# Design review: an antibody Fv against ribonuclease VapC

Target, the bacterial ribonuclease VapC: MRALLDVNVLIALMDAGHAHHQIAMNWLDKNLSSGWASCPITQNGCIRIMSQPSYPGALPVAHVAERLAEASESVEHEFWPDSISLLDSGVFNWSSMLGHRQVTDIYLLTLALQHQARFVTLDRRITIDSVKGATAEQLIYLHG

Starting Fv: VH: EVKLVESGGDLVKPGGSLKLSCAASGFTVSDYQMSWVRQTPDKRLEWVATIMRIFSNTYYPDSVKGRFTISRDNAKNTLYLQIDSLKSEDTAIYFCARYNAEEGDVYWGQGTSVTVSS VL: DIVMTQSPATLSVTPGDRVSLSCRASQTIDNDLHWYQQKSHESPRLLIKFASTLESGIPSRFSGSGSGSDFTLSINSVEPEDVGVYYCQNVLLLPFTFGGGTKLEIK

Predicted starting complex, target first:
């Protein structure tokens, strides 16, 4: 089952000094034949965050973009365009949202469901109850 | 048929440099996690470098970090190890190895000999 | 660093004996451990992957067991061609350290 990698996972993979770098790399290496995916939100987020002046060891925007583009040339990679509205009344359980910080993760989980895929993240605060039809198998937390 | 052939080993003086090569056939080097492992005269095996297939991240143990550089040339399907500031403890047979973290298979070359002696 | 400790250092046996080689990791590495055989003047050869999975082409007299931090390579009935040095390797966590090896000899 293909994996949509969350922004925090892409950052961990791209930054060898990241606290979760080894966990993310080990997971991807062991699951690479199943494929991975990126989308406009994950690409934009990875490039923007790693190039912010406040990011430890920040890189130029062009450098981050070039490295991500090179990784995306892998035959195991798919690009998924945005195809989902958060405003679709039949998709989300807004009353079960814990807070504003999960909004992007809920979108990404829903996008992965649309592709019959899984969403991989370092953020343990996401809940599957916010997305109708989500199962535990479609949400992977990268932590020991 | 997967095949790895190392070359570039030599007799060198302390403080010198070498560039080892590993010519790969039967697979594409950039599709795999590639490593260098050395065997010292006492028969100990020591991992000394890895390059990942995605994001091209490189890793080294502290004993060689800053002196060794792993790289690859995808056009030549060749893995390299640049060894700088050579010390007597770098005397070893250097193997390249292809790892697969998912399936667990590992393929080794035949090795190239590096001797660091005054 | 994960220290991989192999014992015994040397094992002298008679053909037909059942032998067990020990490898202990200084911390848990789950089942991410490989076993290699190295015969004289050869490169290492993968025997067992992920602690217990026999590599293709390896005789069925070889088997691996254990998980976490304690691992065993077993040879059910030693044959003369099994002479060599056996290494374990951590493949979970950087650095990917090897054990010191166990030399297998025939009496």
């Amino acid at each position: 089952m293909r994996a949509l990698l969350d922004v925090n996972v892409l950052i961990a993979l791209m930054d060898a000094g990241h606290a979760h770098h080894q966990i993310a790399m080990n997971w991807l290496d062991k699951n690479l034949s199943s494929g991975w995916a990126s989308c406009p939100i994950t690409q934009n987020g990875c490039i923007r965050i790693m190039s912010q002046p406040s990011y430890p060891g920040a890189l130029p925007v062009a450098h981050v973009a070039e490295r991500l583009a090179e990784a995306s040339e892998s035959v195991e990679h798919e690009f998924w365009p945005d195809s989902i509205s958060l405003l679709d009344s039949g998709v989300f359980n807004w009353s079960s949202m814990l807070g504003h910080r999960q909004v992007t993760d809920i979108y990404l989980l829903t996008l992965a469901l649309q592709h019959q895929a899984r969403f991989v993240t370092l953020d343990r605060r996401i809940t599957i109850d916010s997305v109708k039809g989500a199962t535990a198998e479609q949400l992977i937390y990268l932590h020991g | 048929e997967v095949k790895l052939v190392e070359s570039g080993g030599d007799l060198v003086k302390p403080g010198g440099s070498l560039k080892l090569s590993c010519a790969a056939s039967g697979f594409t080097v950039s599709d795999y996690q590639m490593s260098w492992v050395r065997q010292t005269p006492d028969k100990r095996l020591e991992w000394v470098a890895t390059i990942m297939r995605i994001f091209s991240n490189t890793y080294y143990p502290d004993s060689v970090k800053g002196r060794f550089t792993i790289s690859r040339d995808n056009a030549k399907n060749t893995l390299y190890l640049q060894i700088d500031s050579l010390k007597s403890e770098d005397t070893a047979i250097y193997f390249c190895a292809r790892y697969n973290a998912e399936e667990g298979d590992v393929y080794w070359g035949q090795g190239t000999s590096v001797t660091v002696s005054s | 660093d994960i220290v991989m400790t192999q014992s015994p250092a040397t094992l002298s046996v008679t053909p037909g004996d059942r032998v067990s080689l020990s490898c202990r990791a200084s911390q848990t590495i789950d089942n991410d451990l490989h076993w290699y055989q190295q015969k004289s003047h050869e490169s290492p050869r993968l025997l067992i992957k992920f602690a217990s999975t026999l590599e293709s082409g390896i005789p069925s007299r070889f088997s691996g067991s254990g998980s976490g931090s304690d691992f065993t390579l077993s040879i059910n009935s030693v044959e003369p061609e099994d002479v060599g040095v056996y290494y374990c390797q951590n493949v979970l966590l950087l650095p990917f350290t090897f054990g010191g090896g166990t030399k297998l000899e025939i009496k």

The site centred on a helical stretch from H21 to S33, with a neighbouring hydrophobic patch around L13, M14 and A71. In the starting model, CDR-H2 covered that patch, while CDR-H3 and the light chain met polar residues such as Q22, N26, K30 and S33.

Binder residues carry H: or L: for heavy or light chain, target residues have no prefix, and numbering is sequential along each chain. All structures and effects on binding were computed predictions, not measurements. Each design was made from the best one so far, called the parent.

## The helix from M25 to S33

Design 1 was H:R53M/H:E102Y. H:R53 had touched L32 and formed a salt bridge with E76, while H:E102 had rested on K30 and hydrogen-bonded to the backbone and side chain of S33. The design came out far behind in the prediction. It could not be placed reliably on the target, leaving no new contacts to interpret.

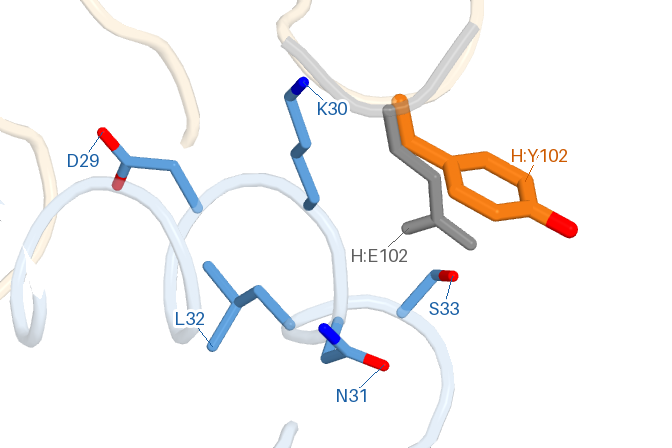
H:E102Y beside target residues D29 to S33, with the old side chain gray, the new one orange and the target blue. Dashes in these pictures mark polar contacts in a single prediction; the discussion ignores those that don't recur across predictions.

Design 2, H:I54V/H:E102I/L:L94E, changed the same glutamate, an isoleucine lying against L28 and L32, and a leucine that touched Q22 and bonded to it through its own backbone. It fell far behind the parent in the prediction. Again no dependable pose emerged, and the loss could not be assigned to any one change.

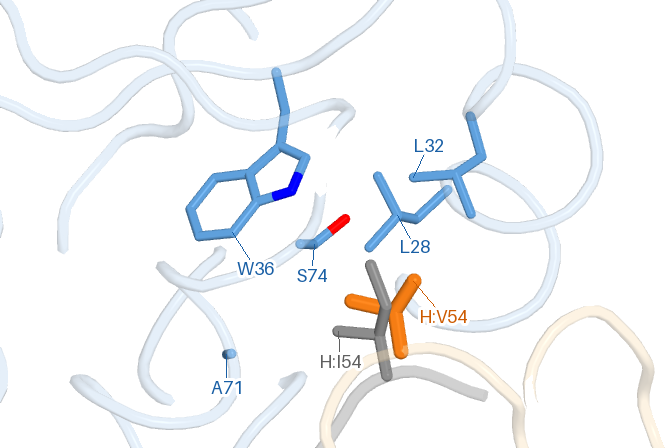
H:I54V among target residues L28, L32, W36, A71 and S74.

In design 3, H:D31S/H:M52Q, the old aspartate had no stable target contact and the methionine had leaned on M25. The pair came out ahead in the prediction and was carried forward. H:S31 also lacked a partner, H:Q52 still met M25, and H:I54 lost touch with L28. These contacts did not explain the gain, though glutamine may suit a position near the charged D29.

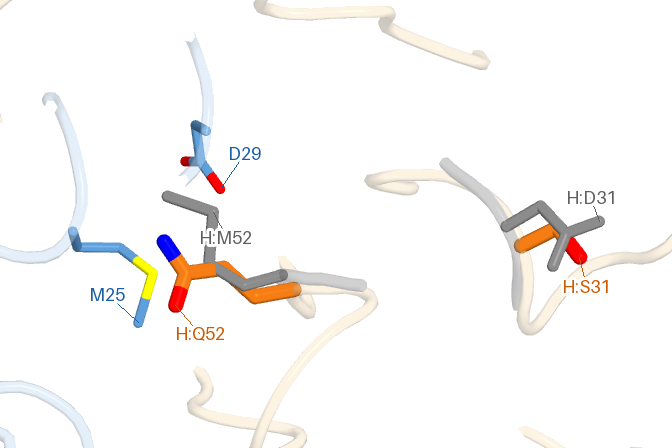
H:M52Q and H:D31S with target residues M25 and D29.

Design 4 was H:R53K/H:E102Y. In the new parent, H:R53 met L32 and E76, and H:E102 lay along K30 and N31 while bonding to S33. The prediction put this design far behind. Lysine preserved the arginine's contacts, whereas tyrosine touched K30 and S33 without hydrogen bonds, making it the likelier cause.

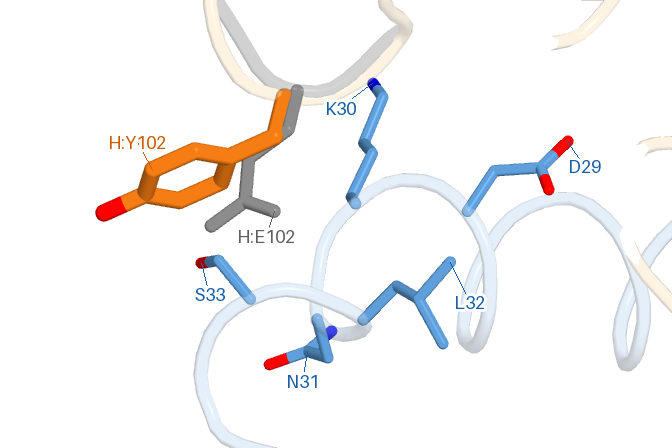
H:E102Y with target residues D29, K30, N31, L32 and S33.

Design 5 made H:E102Y alone, replacing the partner of K30, N31 and S33. It too came out far behind in the prediction. Tyrosine retained only K30, while H:I54 regained L28 and L:L94 lost its packing against Q22. The missing S33 bonds were the likely cost, since a carboxylate can accept hydrogen bonds from backbone and hydroxyl together in a way a bulky phenol cannot readily copy.

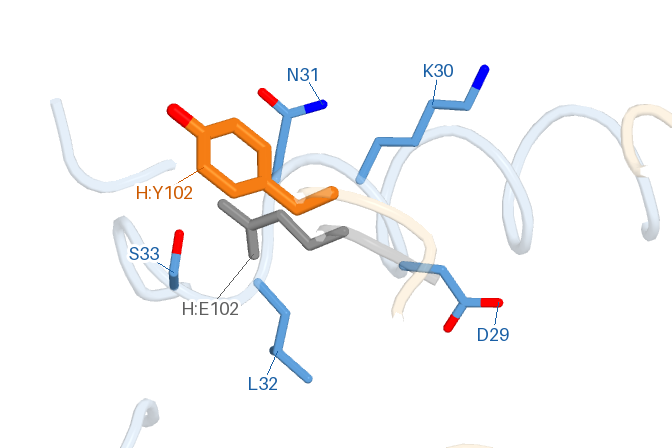
H:E102Y against the target segment from D29 to S33.

## CDR-H2 and the light-chain rim

Design 6, H:Q52Y/H:N57D, replaced the glutamine on M25 and an asparagine that hydrogen-bonded to R67 and the L13 backbone. It finished behind the parent in the prediction. H:Y52 touched M25 and D29, H:D57 formed a salt bridge with R67, and H:R53 moved from E76 to D29. The L13 bond disappeared, plausibly because aspartate lacks the amide's donor, but either change could have caused the setback.

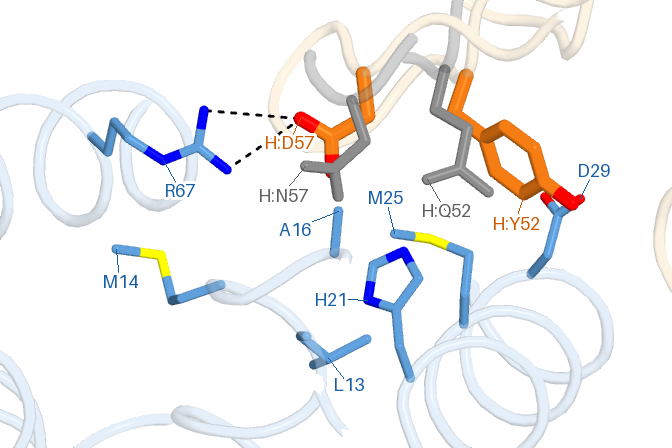
H:N57D and H:Q52Y with target residues including L13, M25, D29 and R67.

Design 7, H:Q52D/H:R53F/H:N57A, altered the same partners of M25, L13 and R67, plus the arginine on L32 and E76. This combination also came out behind in the prediction. H:D52 kept M25 but sat close to the negative D29, H:F53 kept L32 without the salt bridge, and H:A57 held no lasting contact. Charge repulsion and lost polar bonds may both have contributed.

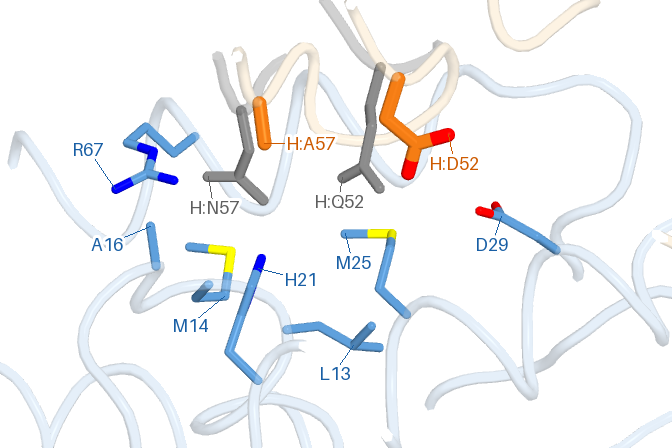
H:N57A and H:Q52D with target residues including L13, M25, D29 and R67.

Design 8 made L:V91L at a CDR-L3 position with no consistent target contact. It came out about level in the prediction and was not kept. Leucine found no partner either, which probably explained the indifference.

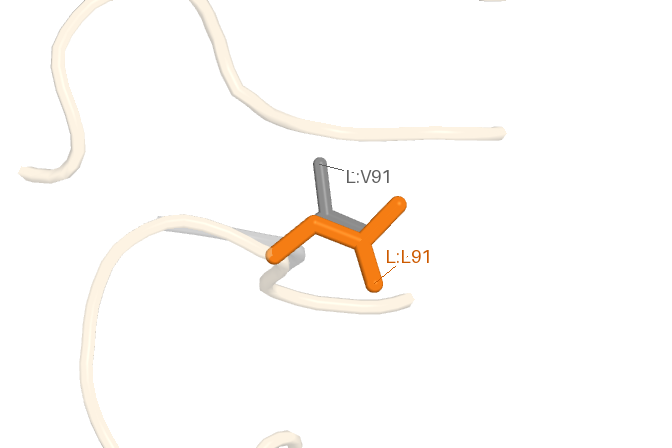
L:V91L, with no target residue near enough to draw.

Design 9 was H:N57T/L:F50Y/L:V91L. Of the old residues, only H:N57 had steadily engaged the target, through L13 and R67. The design came out ahead in the prediction, and all three changes entered the parent. H:T57 merely grazed A16, H21, M25 and R67, L:Y50 reached K30, and L:L91 remained without a partner. H:R53 left E76 for the side chain and backbone of D29, H:I54 gained M25, and H:F55 lost its backbone bond to R67. This resettling of CDR-H2 may have helped, but no single change was shown to be responsible.

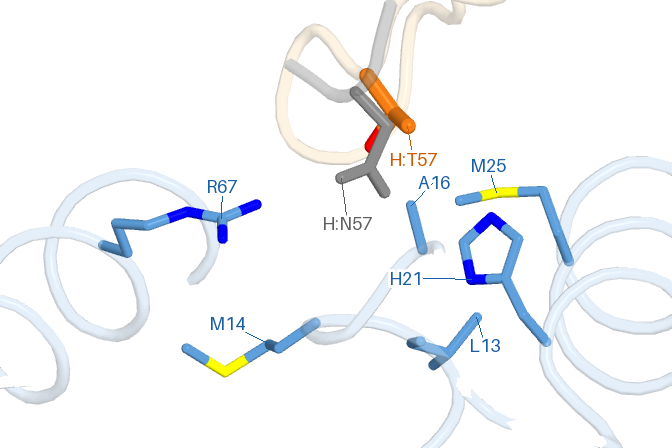
H:N57T with target residues L13, M14, A16, H21, M25 and R67.

Design 10, H:R53F/L:D32N/L:Y50L, replaced the arginine on D29 and L32, an aspartate salt-bridged to K30, and the tyrosine touching that lysine. In the prediction it came out behind. H:F53 spread across M25, L28, D29 and L32, L:N32 hydrogen-bonded to K30, and L:L50 lost contact. A bond that H:Q52 made to D29 in the parent also went. The added packing apparently could not make up for the lost polar interactions.

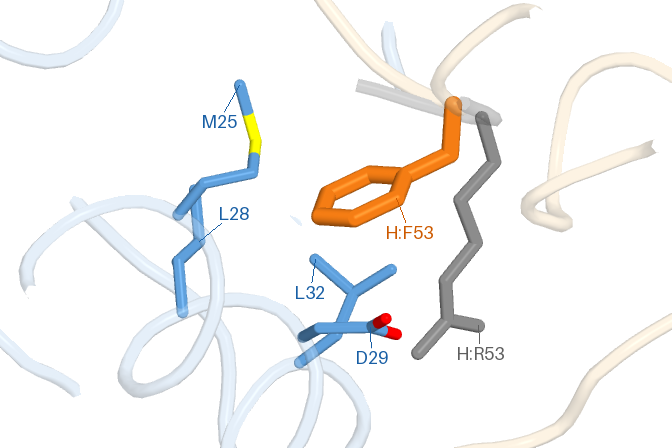
H:R53F with target residues M25, L28, D29 and L32.

## H21 and the hydrophobic patch

Design 11, H:Y59D, changed a tyrosine that both lay against H21 and hydrogen-bonded to it. The result was far behind the parent in the prediction. Aspartate kept a hydrogen bond but lost the packing, and H:Q52 and H:R53 lost their bonds to D29. The ring probably mattered both for covering H21 and for positioning the loop.

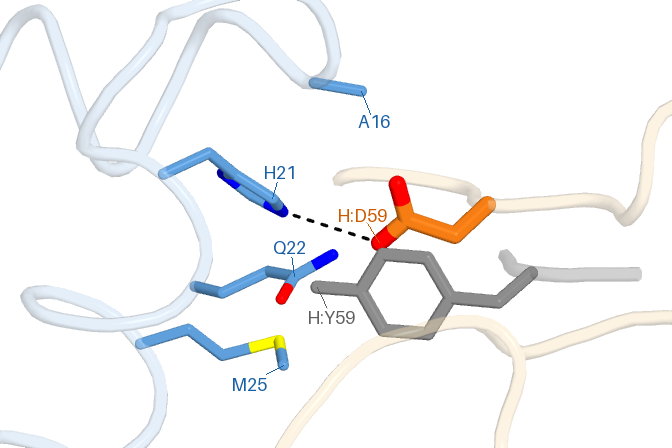
H:Y59D with target residues A16, H21, Q22 and M25.

Design 12, H:F55Y, added a hydroxyl to the ring nestled against L13, M14 and A71. It came out behind in the prediction. Tyrosine touched the same residues, so the contacts offered no explanation, although burying a hydroxyl among nonpolar groups may have been costly.

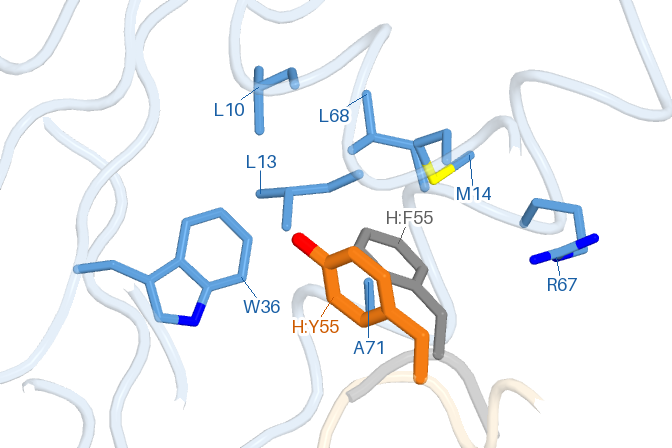
H:F55Y among target residues including L13, M14, W36 and A71.

Design 13 made H:T58I, where threonine had no persistent contact with VapC. The prediction placed it ahead, and it became the parent. Isoleucine made no such contact either, but H:F55 now reached W36, suggesting an indirect effect on how the loop sat.

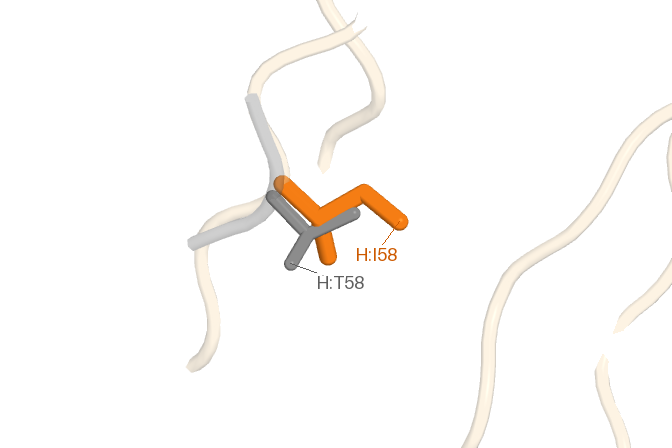
H:T58I, with no target residue within drawing range.

## Around D29 and K30

Design 14, H:Q52L, replaced the glutamine that touched M25 and hydrogen-bonded to D29. It landed far behind in the prediction. Leucine kept M25 but could not bond to D29, and H:R53 swung from D29 back to E76. The amide seemed to support a polar network around that aspartate.

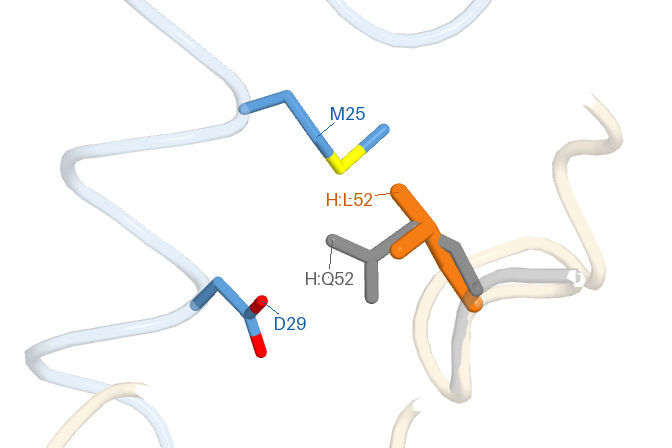
H:Q52L with target residues M25 and D29.

Design 15, L:Y50F, restored the original phenylalanine where tyrosine had rested on K30. It came out roughly even in the prediction, so the parent kept tyrosine. The K30 contact disappeared, as did that between H:F55 and W36, implying that neither counted for much. This also weakened W36 as an explanation for design 13.

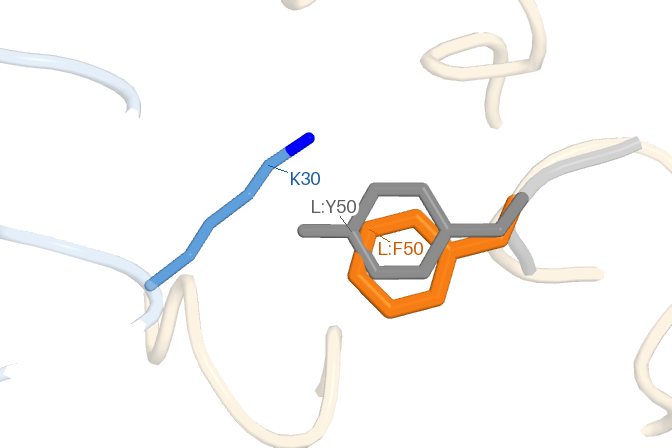
L:Y50F beside target residue K30.

Design 16, H:I54N, put an amide where isoleucine had covered M25, L28, D29 and L32. It came out behind the parent in the prediction. Asparagine kept L28 and L32 and hydrogen-bonded to D29, but lost M25, while H:R53 gave up D29 for E76. The new bond was probably a poor trade for nonpolar coverage and the arginine's hold on D29.

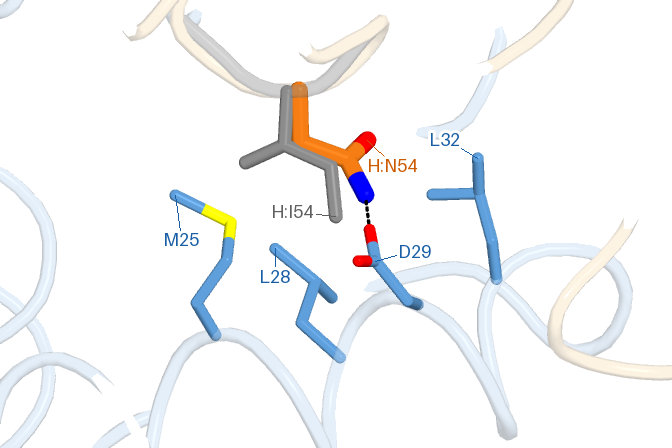
H:I54N with target residues M25, L28, D29 and L32.

Design 17, H:I54L/L:D32A, changed the same isoleucine along with the aspartate paired with K30. The prediction left it far behind. Leucine retained all the isoleucine's partners, whereas alanine had none. The lost salt bridge was the likelier cause, though a poorer fit of leucine could not be excluded.

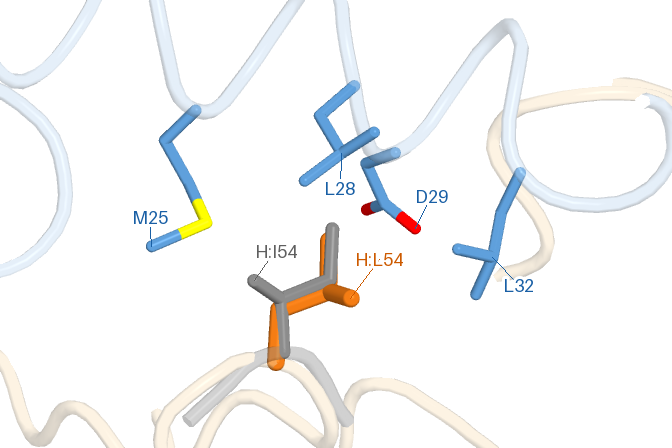
H:I54L with target residues M25, L28, D29 and L32.

## The whole interface

Design 13 was the best overall and came out far ahead of the start in the prediction, with a confidently modelled interface. It carried H:D31S/H:M52Q/H:N57T/H:T58I/L:F50Y/L:V91L.

Final Fv: VH: EVKLVESGGDLVKPGGSLKLSCAASGFTVSSYQMSWVRQTPDKRLEWVATIQRIFSTIYYPDSVKGRFTISRDNAKNTLYLQIDSLKSEDTAIYFCARYNAEEGDVYWGQGTSVTVSS VL: DIVMTQSPATLSVTPGDRVSLSCRASQTIDNDLHWYQQKSHESPRLLIKYASTLESGIPSRFSGSGSGSDFTLSINSVEPEDVGVYYCQNLLLLPFTFGGGTKLEIK

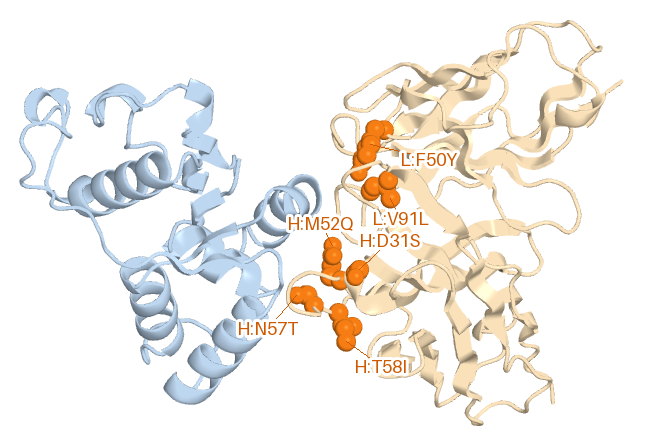
The final complex, with the target pale blue, the binder pale orange and side chains that differ from the start as orange spheres.

The predictions favoured a hydrophobic centre in CDR-H2, with H:F55 against L13, M14 and A71 and H:I54 across M25, L28 and L32. Around it they favoured an aromatic H:Y59 on H21, a hydrogen-bonding amide at H:Q52 for D29, and a carboxylate at H:E102 for S33. Single changes supported each of these choices, as well as isoleucine at H:58, which made no steady contact itself. A positive H:R53 near D29 and a negative L:D32 facing K30 also appeared useful, although that evidence came only from combined changes.

The predictions argued against adding polar groups at H:54 or H:55, and most strongly against leucine at H:52, aspartate at H:59 and tyrosine at H:102. Conservative swaps at L:50 and L:91 made little difference to predicted binding.